Q: What is the target, and where does the binder sit?

A: It is a redoxin domain-containing protein from Chitinophaga, possibly just one domain of it. The site spans two helical stretches and the neighboring strands and loops, and the binder is a helical minibinder of 93 residues. All structures and binding outcomes here are computed predictions, not measurements.

Q: These are the starting sequences.

Target: MRKNLFIIYVLLLQVCACSNNAENKKALMSYLNDYKDVVGHRINTGDSLTLYYTPNGVHRYEGTYKIVSFINTSCGTCIRKMDEWNKFLSEKNLDVNQIIFVAQGKPDTYFREFVDSTKPAFYIYLDTSGYYLLNRHLDRYVQGTFLLDENENVVMIGDPVGNETIYSFYNTIIHDQVKSE

Binder: SEAAAEAAIDGAVEFARTESREAAEAFFDGLLDFLNADEPLDAVLRARRRMLRRVRRGVGDRPEEERRRRVSRIGQLFLPALLLVEEDRRRRQ

Modelled complex:
Amino acid sequence: MRKNLFIIYVLLLQVCACSNNAENKKALMSYLNDYKDVVGHRINTGDSLTLYYTPNGVHRYEGTYKIVSFINTSCGTCIRKMDEWNKFLSEKNLDVNQIIFVAQGKPDTYFREFVDSTKPAFYIYLDTSGYYLLNRHLDRYVQGTFLLDENENVVMIGDPVGNETIYSFYNTIIHDQVKSE
Amino acid sequence: SEAAAEAAIDGAVEFARTESREAAEAFFDGLLDFLNADEPLDAVLRARRRMLRRVRRGVGDRPEEERRRRVSRIGQLFLPALLLVEEDRRRRQ
């Protein structure tokens, strides 16, 4: 499966040769070009999406940040992503208001059974209209995980599950220990 | 070092204000030089916070939506840069 994280990973591998700063600069320019239409843009979870699942006994913090993660309902790797997030949330704290999965496609029996049996600790919405998939400026969201501020603007891109550096960045942003002057 | 951090911050402010390719390259040079100094993660996060404060002030004359976009753009570039430097360090070991 090819993802924007795969592109970042491939770029990291390509800097192994000789000149590290020149290659790293090229990789950053490529990254900037790939994400120029996402950073700072609003991800709206309102009328464009259909609520599929609400977590029971949600213990969400009073914080203003949200996390949105995009998945496809018809692939096993997407089920694995949700399972990994459930394990992560049982072990790690993220002081966010909501954690939201946006599922592309129509839920099949396997997807429904997984959700019913595991009772995820996050919301699940369906993008049945294809709002994100069919919008040229939003299609990059179909593979990503995003940290959103109180106005749902993207302030961070990356999946904190399985990456302590990304998790640490998420926590720093969420707790913003030095407020705007 | 503080000098490397200040150079990266100056580049970030210029890139946030102009969005030019030249300013982006200068910012990336400064950022990568700072990160290549093998600073501890808490120092990196402090430099990021200071950089974002400076960028916010530097674009304060713009509409709010554009200010948020430009500030977010700077903040988002730290993680790819850090991951590139970390991978490069791993290969050198």

Is phenylalanine in place of the binder's Leu84 likely to hurt the interaction?

A: Leu84, in the fourth helix, rests against the target's Leu12, Asn24, Ala27 and Leu28. Yes, the replacement is predicted to hurt badly. No reliable pose emerges, perhaps because the rigid ring is too bulky here.

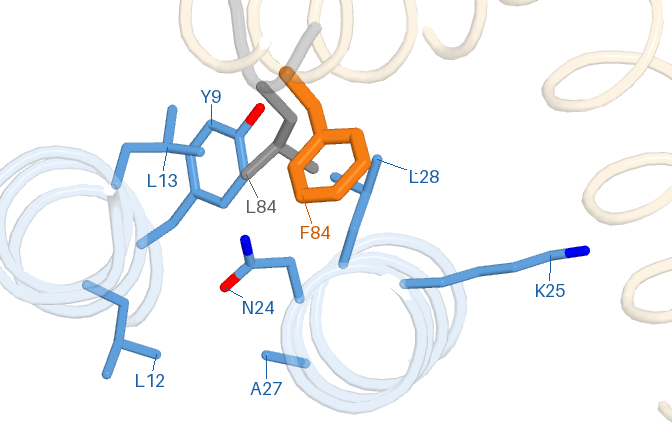
Phenylalanine in place of Leu84 near target Leu12, Asn24, Ala27 and Leu28, with the old side chain gray, the new one orange and target residues blue. Here and below, any dashes link polar atoms that lie close in one sampled model; the text follows the consensus of the predictions, so the two can differ.

Q: Should I expect isoleucine in place of Leu45 to leave binding intact, or change it?

A: Leu45, in the third helix, touches the target's Phe169 and Thr172. Expect a change for the better, making this candidate the current lead. Isoleucine keeps both contacts and adds Ile173, so its branching may suit this hydrophobic patch. Elsewhere, the binder gains contacts with target Thr165, Ile166 and Ser168, while its Gln76 loses Met156 and a hydrogen bond to Ile157.

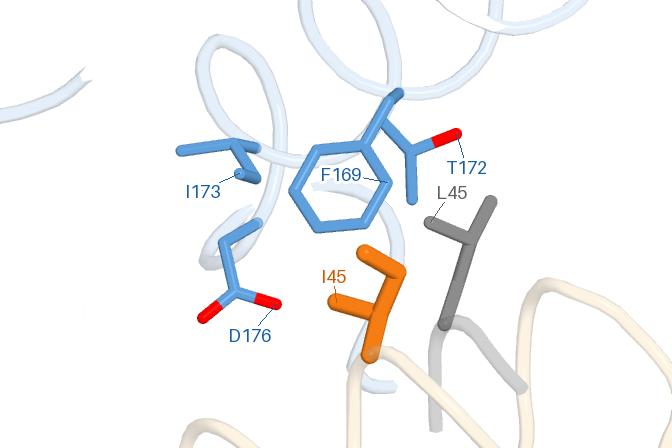
Isoleucine in place of Leu45, with target Phe169, Thr172 and Ile173.

Q: Does arginine in place of Phe78 do anything to binding?

A: Phe78, in the fourth helix, lies against the target's Phe169. Yes, predicted binding weakens sharply, and the binder finds no convincing pose. A charged chain is probably a poor substitute for a ring packed against another ring.

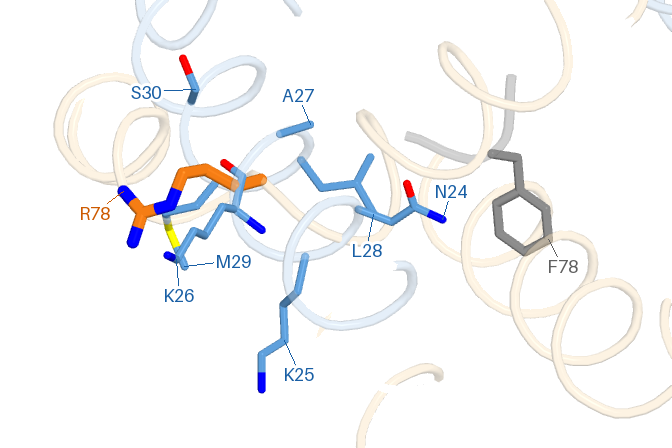
Arginine in place of Phe78, overlaid on the lead's pose, with target residues Asn24 through Ser30.

Q: Is alanine in place of Val85 likely to hurt?

A: Val85, in the fourth helix, only grazes the target's Asn24. Yes, the predicted loss is large, with no dependable pose. So faint a contact doesn't explain that; valine may support the binder's own packing.

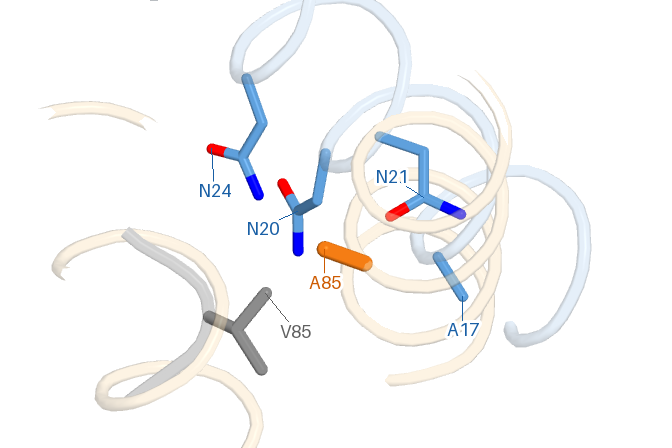
Alanine in place of Val85, overlaid on the lead's pose, with target Asn20, Asn21 and Asn24.

Q: Should I expect asparagine in place of Arg73 to preserve binding or alter it?

A: Arg73, also in the fourth helix, leans on the target's Leu32. Expect it to become much worse. The placement turns uncertain, possibly because asparagine is too short to reach the target and is less comfortable in a helix.

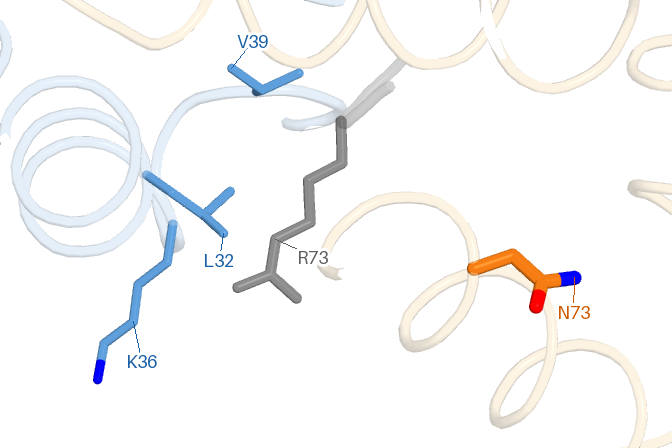
Asparagine in place of Arg73, overlaid on the lead's pose, with target Leu32, Lys36 and Val39.

Q: Does arginine in place of Gly75 make any difference?

A: Gly75, in the fourth helix, just brushes the target's Met156. Yes, modelled binding is far weaker. Arginine reaches target Val155 and Glu181, but the binder loses contacts with Asn153, Thr165 and Ile173. The added bulk may push the surrounding surfaces out of fit.

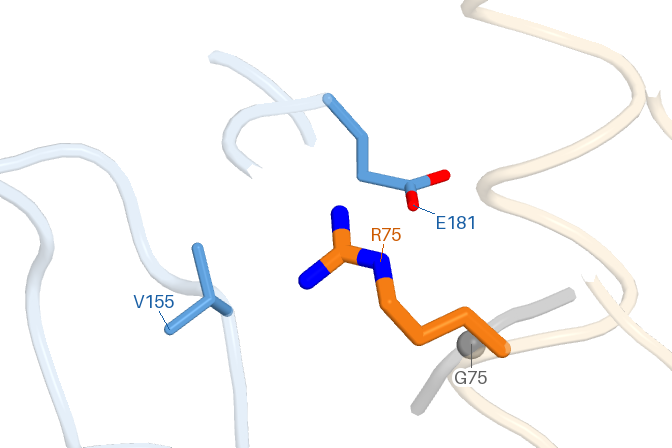
Arginine in place of Gly75, with target Val155 and Glu181.

Q: Is leucine in place of the binder's Phe28 likely to harm the interaction?

A: Phe28, in the second helix, covers the target's Lys25, Leu28 and Met29. Yes, severe harm is predicted, and no pose is trustworthy. Leucine is hydrophobic too, but probably cannot span what the broad ring does.

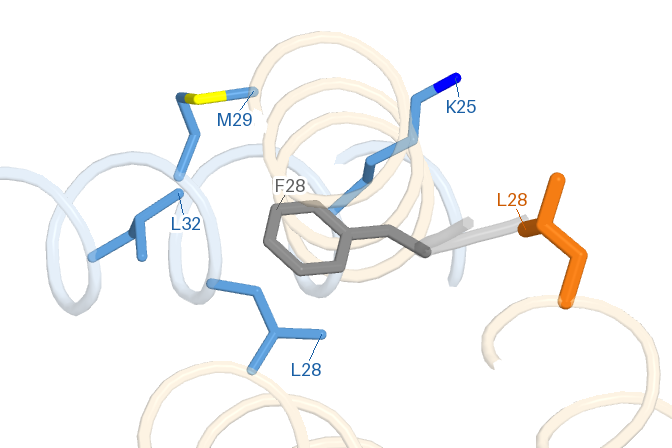
Leucine in place of Phe28, overlaid on the lead's pose, with target Lys25, Leu28, Met29 and Leu32.

Q: Should I expect binding to hold or change with methionine in place of Ala81?

A: Ala81, in the fourth helix, sits against the target's Leu28. Expect a large change for the worse. The binder has no clear placement, suggesting that the gap here has little room beyond a methyl group.

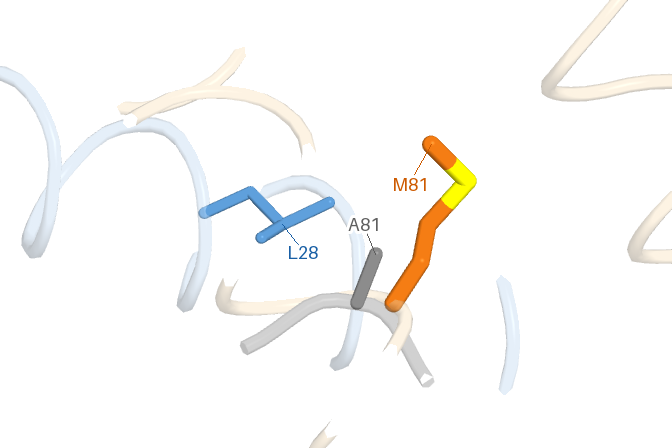
Methionine in place of Ala81, overlaid on the lead's pose, with target Leu28.

Q: Does asparagine in place of Leu84 affect binding?

A: In the current lead, Leu84 meets the target's Asn24, Ala27 and Leu28. Yes, predicted binding drops steeply, without a credible pose. Taken with phenylalanine, this suggests that the spot needs both leucine's nonpolar character and its moderate size.

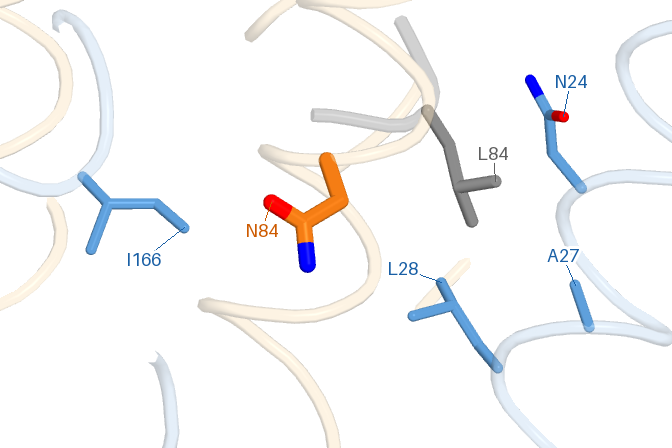
Asparagine in place of Leu84, overlaid on the lead's pose, with target Asn24, Ala27 and Leu28.

Q: Is alanine in place of Leu41 likely to hurt?

A: The binder's Leu41, in the third helix, contacts the target's Ser168 and Phe169. Yes, the prediction is plainly worse. Alanine makes no lasting contact, probably for lack of reach, and nearby Ile45 loses target Ile173.

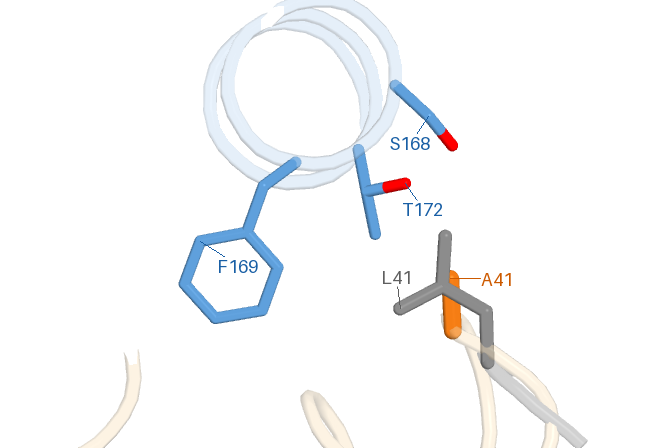
Alanine in place of Leu41, with target Ser168, Phe169 and Thr172.

Q: Should I expect glutamine in place of Ile45 to leave binding as it is, or change it?

A: Ile45 nestles against the target's Phe169, Thr172 and Ile173. Expect a change, much for the worse. Glutamine keeps Phe169 and hydrogen-bonds to Ser168 and Thr172, but the binder shifts and its Arg49 loses a salt bridge to target Asp176. The new bonds apparently cannot make up for well-fitted hydrophobic packing.

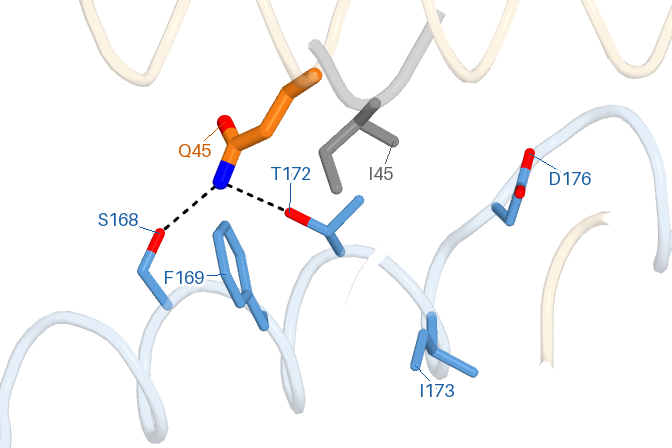
Glutamine in place of Ile45, with target Ser168, Phe169, Thr172 and Ile173.

Q: Does glutamate in place of Leu41 do anything?

A: Leu41 still touches the target's Ser168 and Phe169. Yes, computed binding weakens greatly, and no firm pose appears. A negative charge probably sits poorly against the aromatic ring.

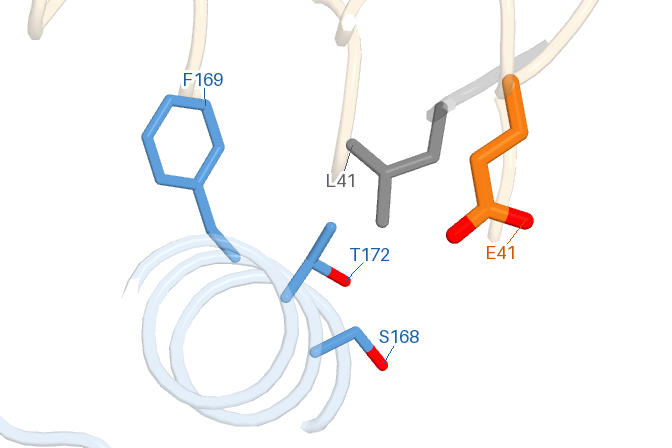
Glutamate in place of Leu41, overlaid on the lead's pose, with target Ser168, Phe169 and Thr172.

Q: Is leucine in place of Arg49 likely to hurt?

A: Arg49, in the third helix, forms the salt bridge with the target's Asp176. No, predicted binding stays about the same, and the current lead keeps arginine. Leucine hardly reaches Asp176, while binder Gln76 regains target Met156 and Ile157, and binder Leu77 loses Tyr31. The bridge may contribute little, or these shifts may offset its loss.

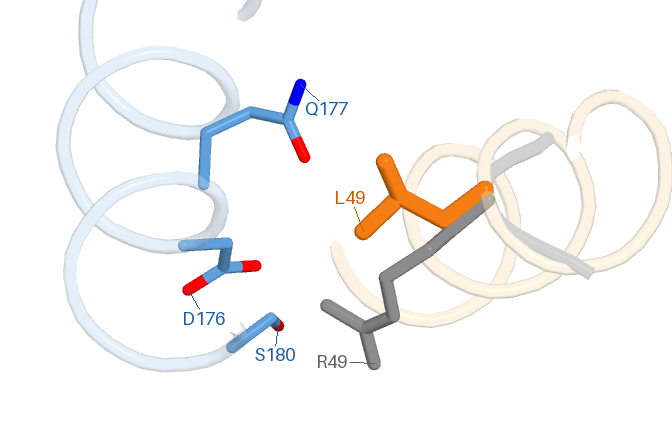
Leucine in place of Arg49, with target Asp176, Gln177 and Ser180.

Q: Should I expect isoleucine in place of the binder's Leu32 to maintain binding or change it?

A: This second-helix leucine lies along the target's Asn24, Lys25 and Leu28. Expect a change for the worse. Isoleucine keeps those partners and adds Asn21, though binder Glu86 loses its packing against target Thr165. The contacts offer no clear explanation.

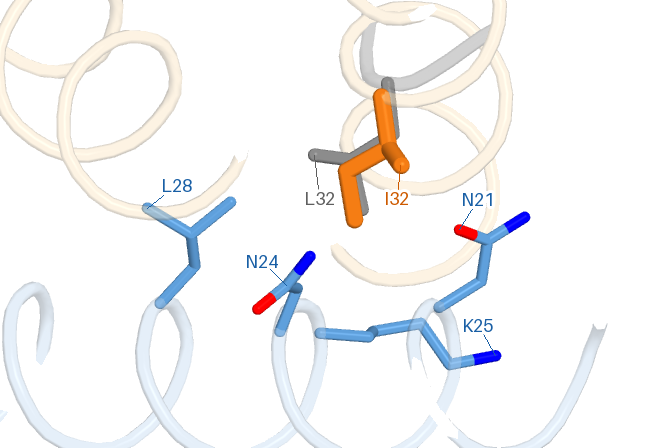
Isoleucine in place of binder Leu32, with target Asn21, Asn24, Lys25 and Leu28.

Q: Does methionine in place of Leu41 have any effect?

A: Leu41's partners remain the target's Ser168 and Phe169. Yes, predicted binding is much weaker, and the pose is unresolved. With alanine and glutamate also faring worse, leucine's particular shape seems to matter, beyond being hydrophobic.

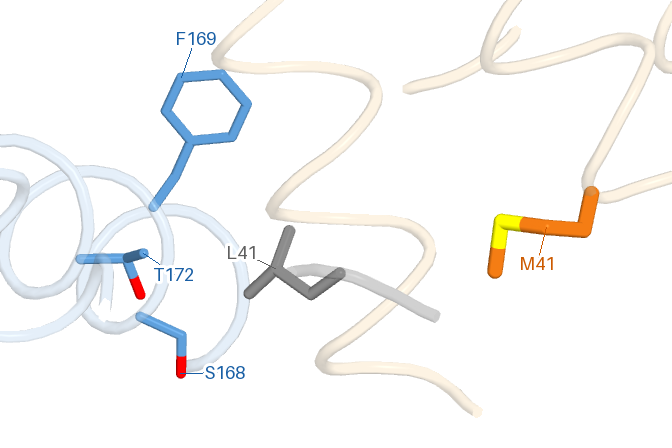
Methionine in place of Leu41, overlaid on the lead's pose, with target Ser168, Phe169 and Thr172.

Q: Is glutamine in place of Arg73 likely to hurt?

A: Arg73 rests on the target's Leu32. No, it is predicted to help greatly, and this candidate, which retains Ile45, becomes the current lead. Glutamine keeps the Leu32 contact and hydrogen-bonds to the backbone of target Lys36. One carbon longer than asparagine, it may place its amide just within reach, while also removing a positive charge near that lysine.

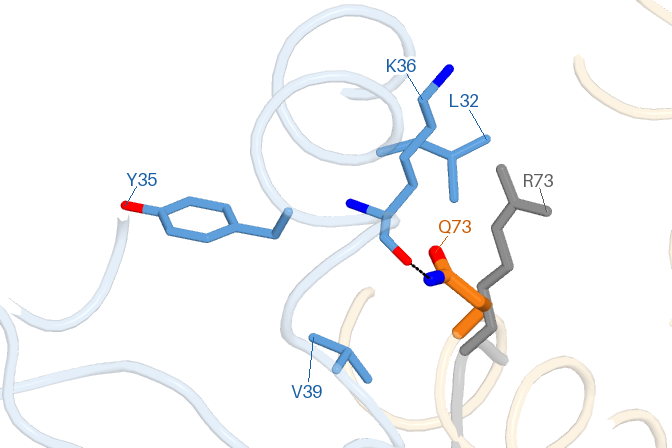
Glutamine in place of Arg73, with target Leu32, Tyr35, Lys36 and Val39.

Q: Should I expect aspartate in place of Pro80 to leave binding intact, or change it?

A: Pro80, within the fourth helix, touches the target's Leu28 and Tyr31. Expect a change for the better, so this becomes the current lead. Aspartate packs against Tyr31 and Tyr35 and hydrogen-bonds to Tyr35. Elsewhere the binder gains some contacts, including one with target Gly40, while its Leu41 leaves Ser168 and Phe169. The new bond may help, as may removing a proline from the helix; this candidate cannot separate the two.

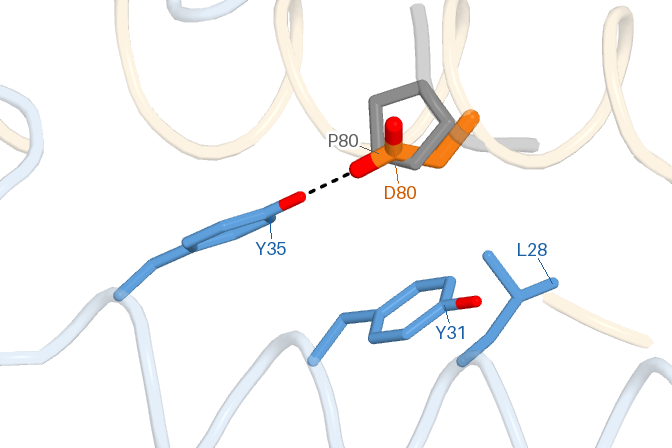
Aspartate in place of Pro80, with target Leu28, Tyr31 and Tyr35.

Q: Which design is best overall?

A: The one combining Ile45, Gln73 and Asp80. It is predicted to bind far better than the start, with a confidently modelled interface. In it, Gln73's hydrogen bond goes to the backbone of target Val39, and Leu41 touches target Thr165.

Final sequence: SEAAAEAAIDGAVEFARTESREAAEAFFDGLLDFLNADEPLDAVIRARRRMLRRVRRGVGDRPEEERRRRVSQIGQLFLDALLLVEEDRRRRQ

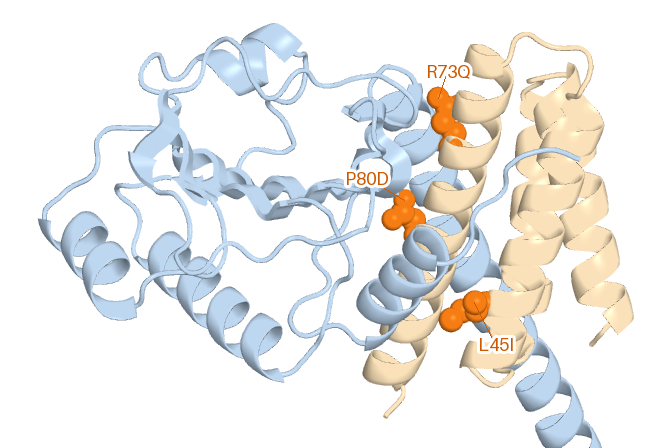
The final complex, with the target pale blue, the binder pale orange and the side chains that differ from the start as orange spheres.

Q: What does this target want from a binder?

A: The predictions favor closely fitted hydrophobic side chains on two patches. Around the target's Leu28, they favor a broad ring at binder position 28, leucines at 32 and 84, and a small alanine at 81. Around the target's Phe169, they favor phenylalanine at 78, isoleucine at 45 and leucine at 41.

Polar groups are favored where they can reach the target's Tyr35 and the nearby backbone: aspartate at binder position 80, and glutamine, rather than arginine or asparagine, at 73. The salt bridge from position 49 appears dispensable.

The predictions argue against bulk at 75 or 81, polar or charged replacements at 41, 45, 78 or 84, and trimming Val85. Even a swap between similar hydrophobic residues can lower predicted binding, so shape matters alongside chemistry.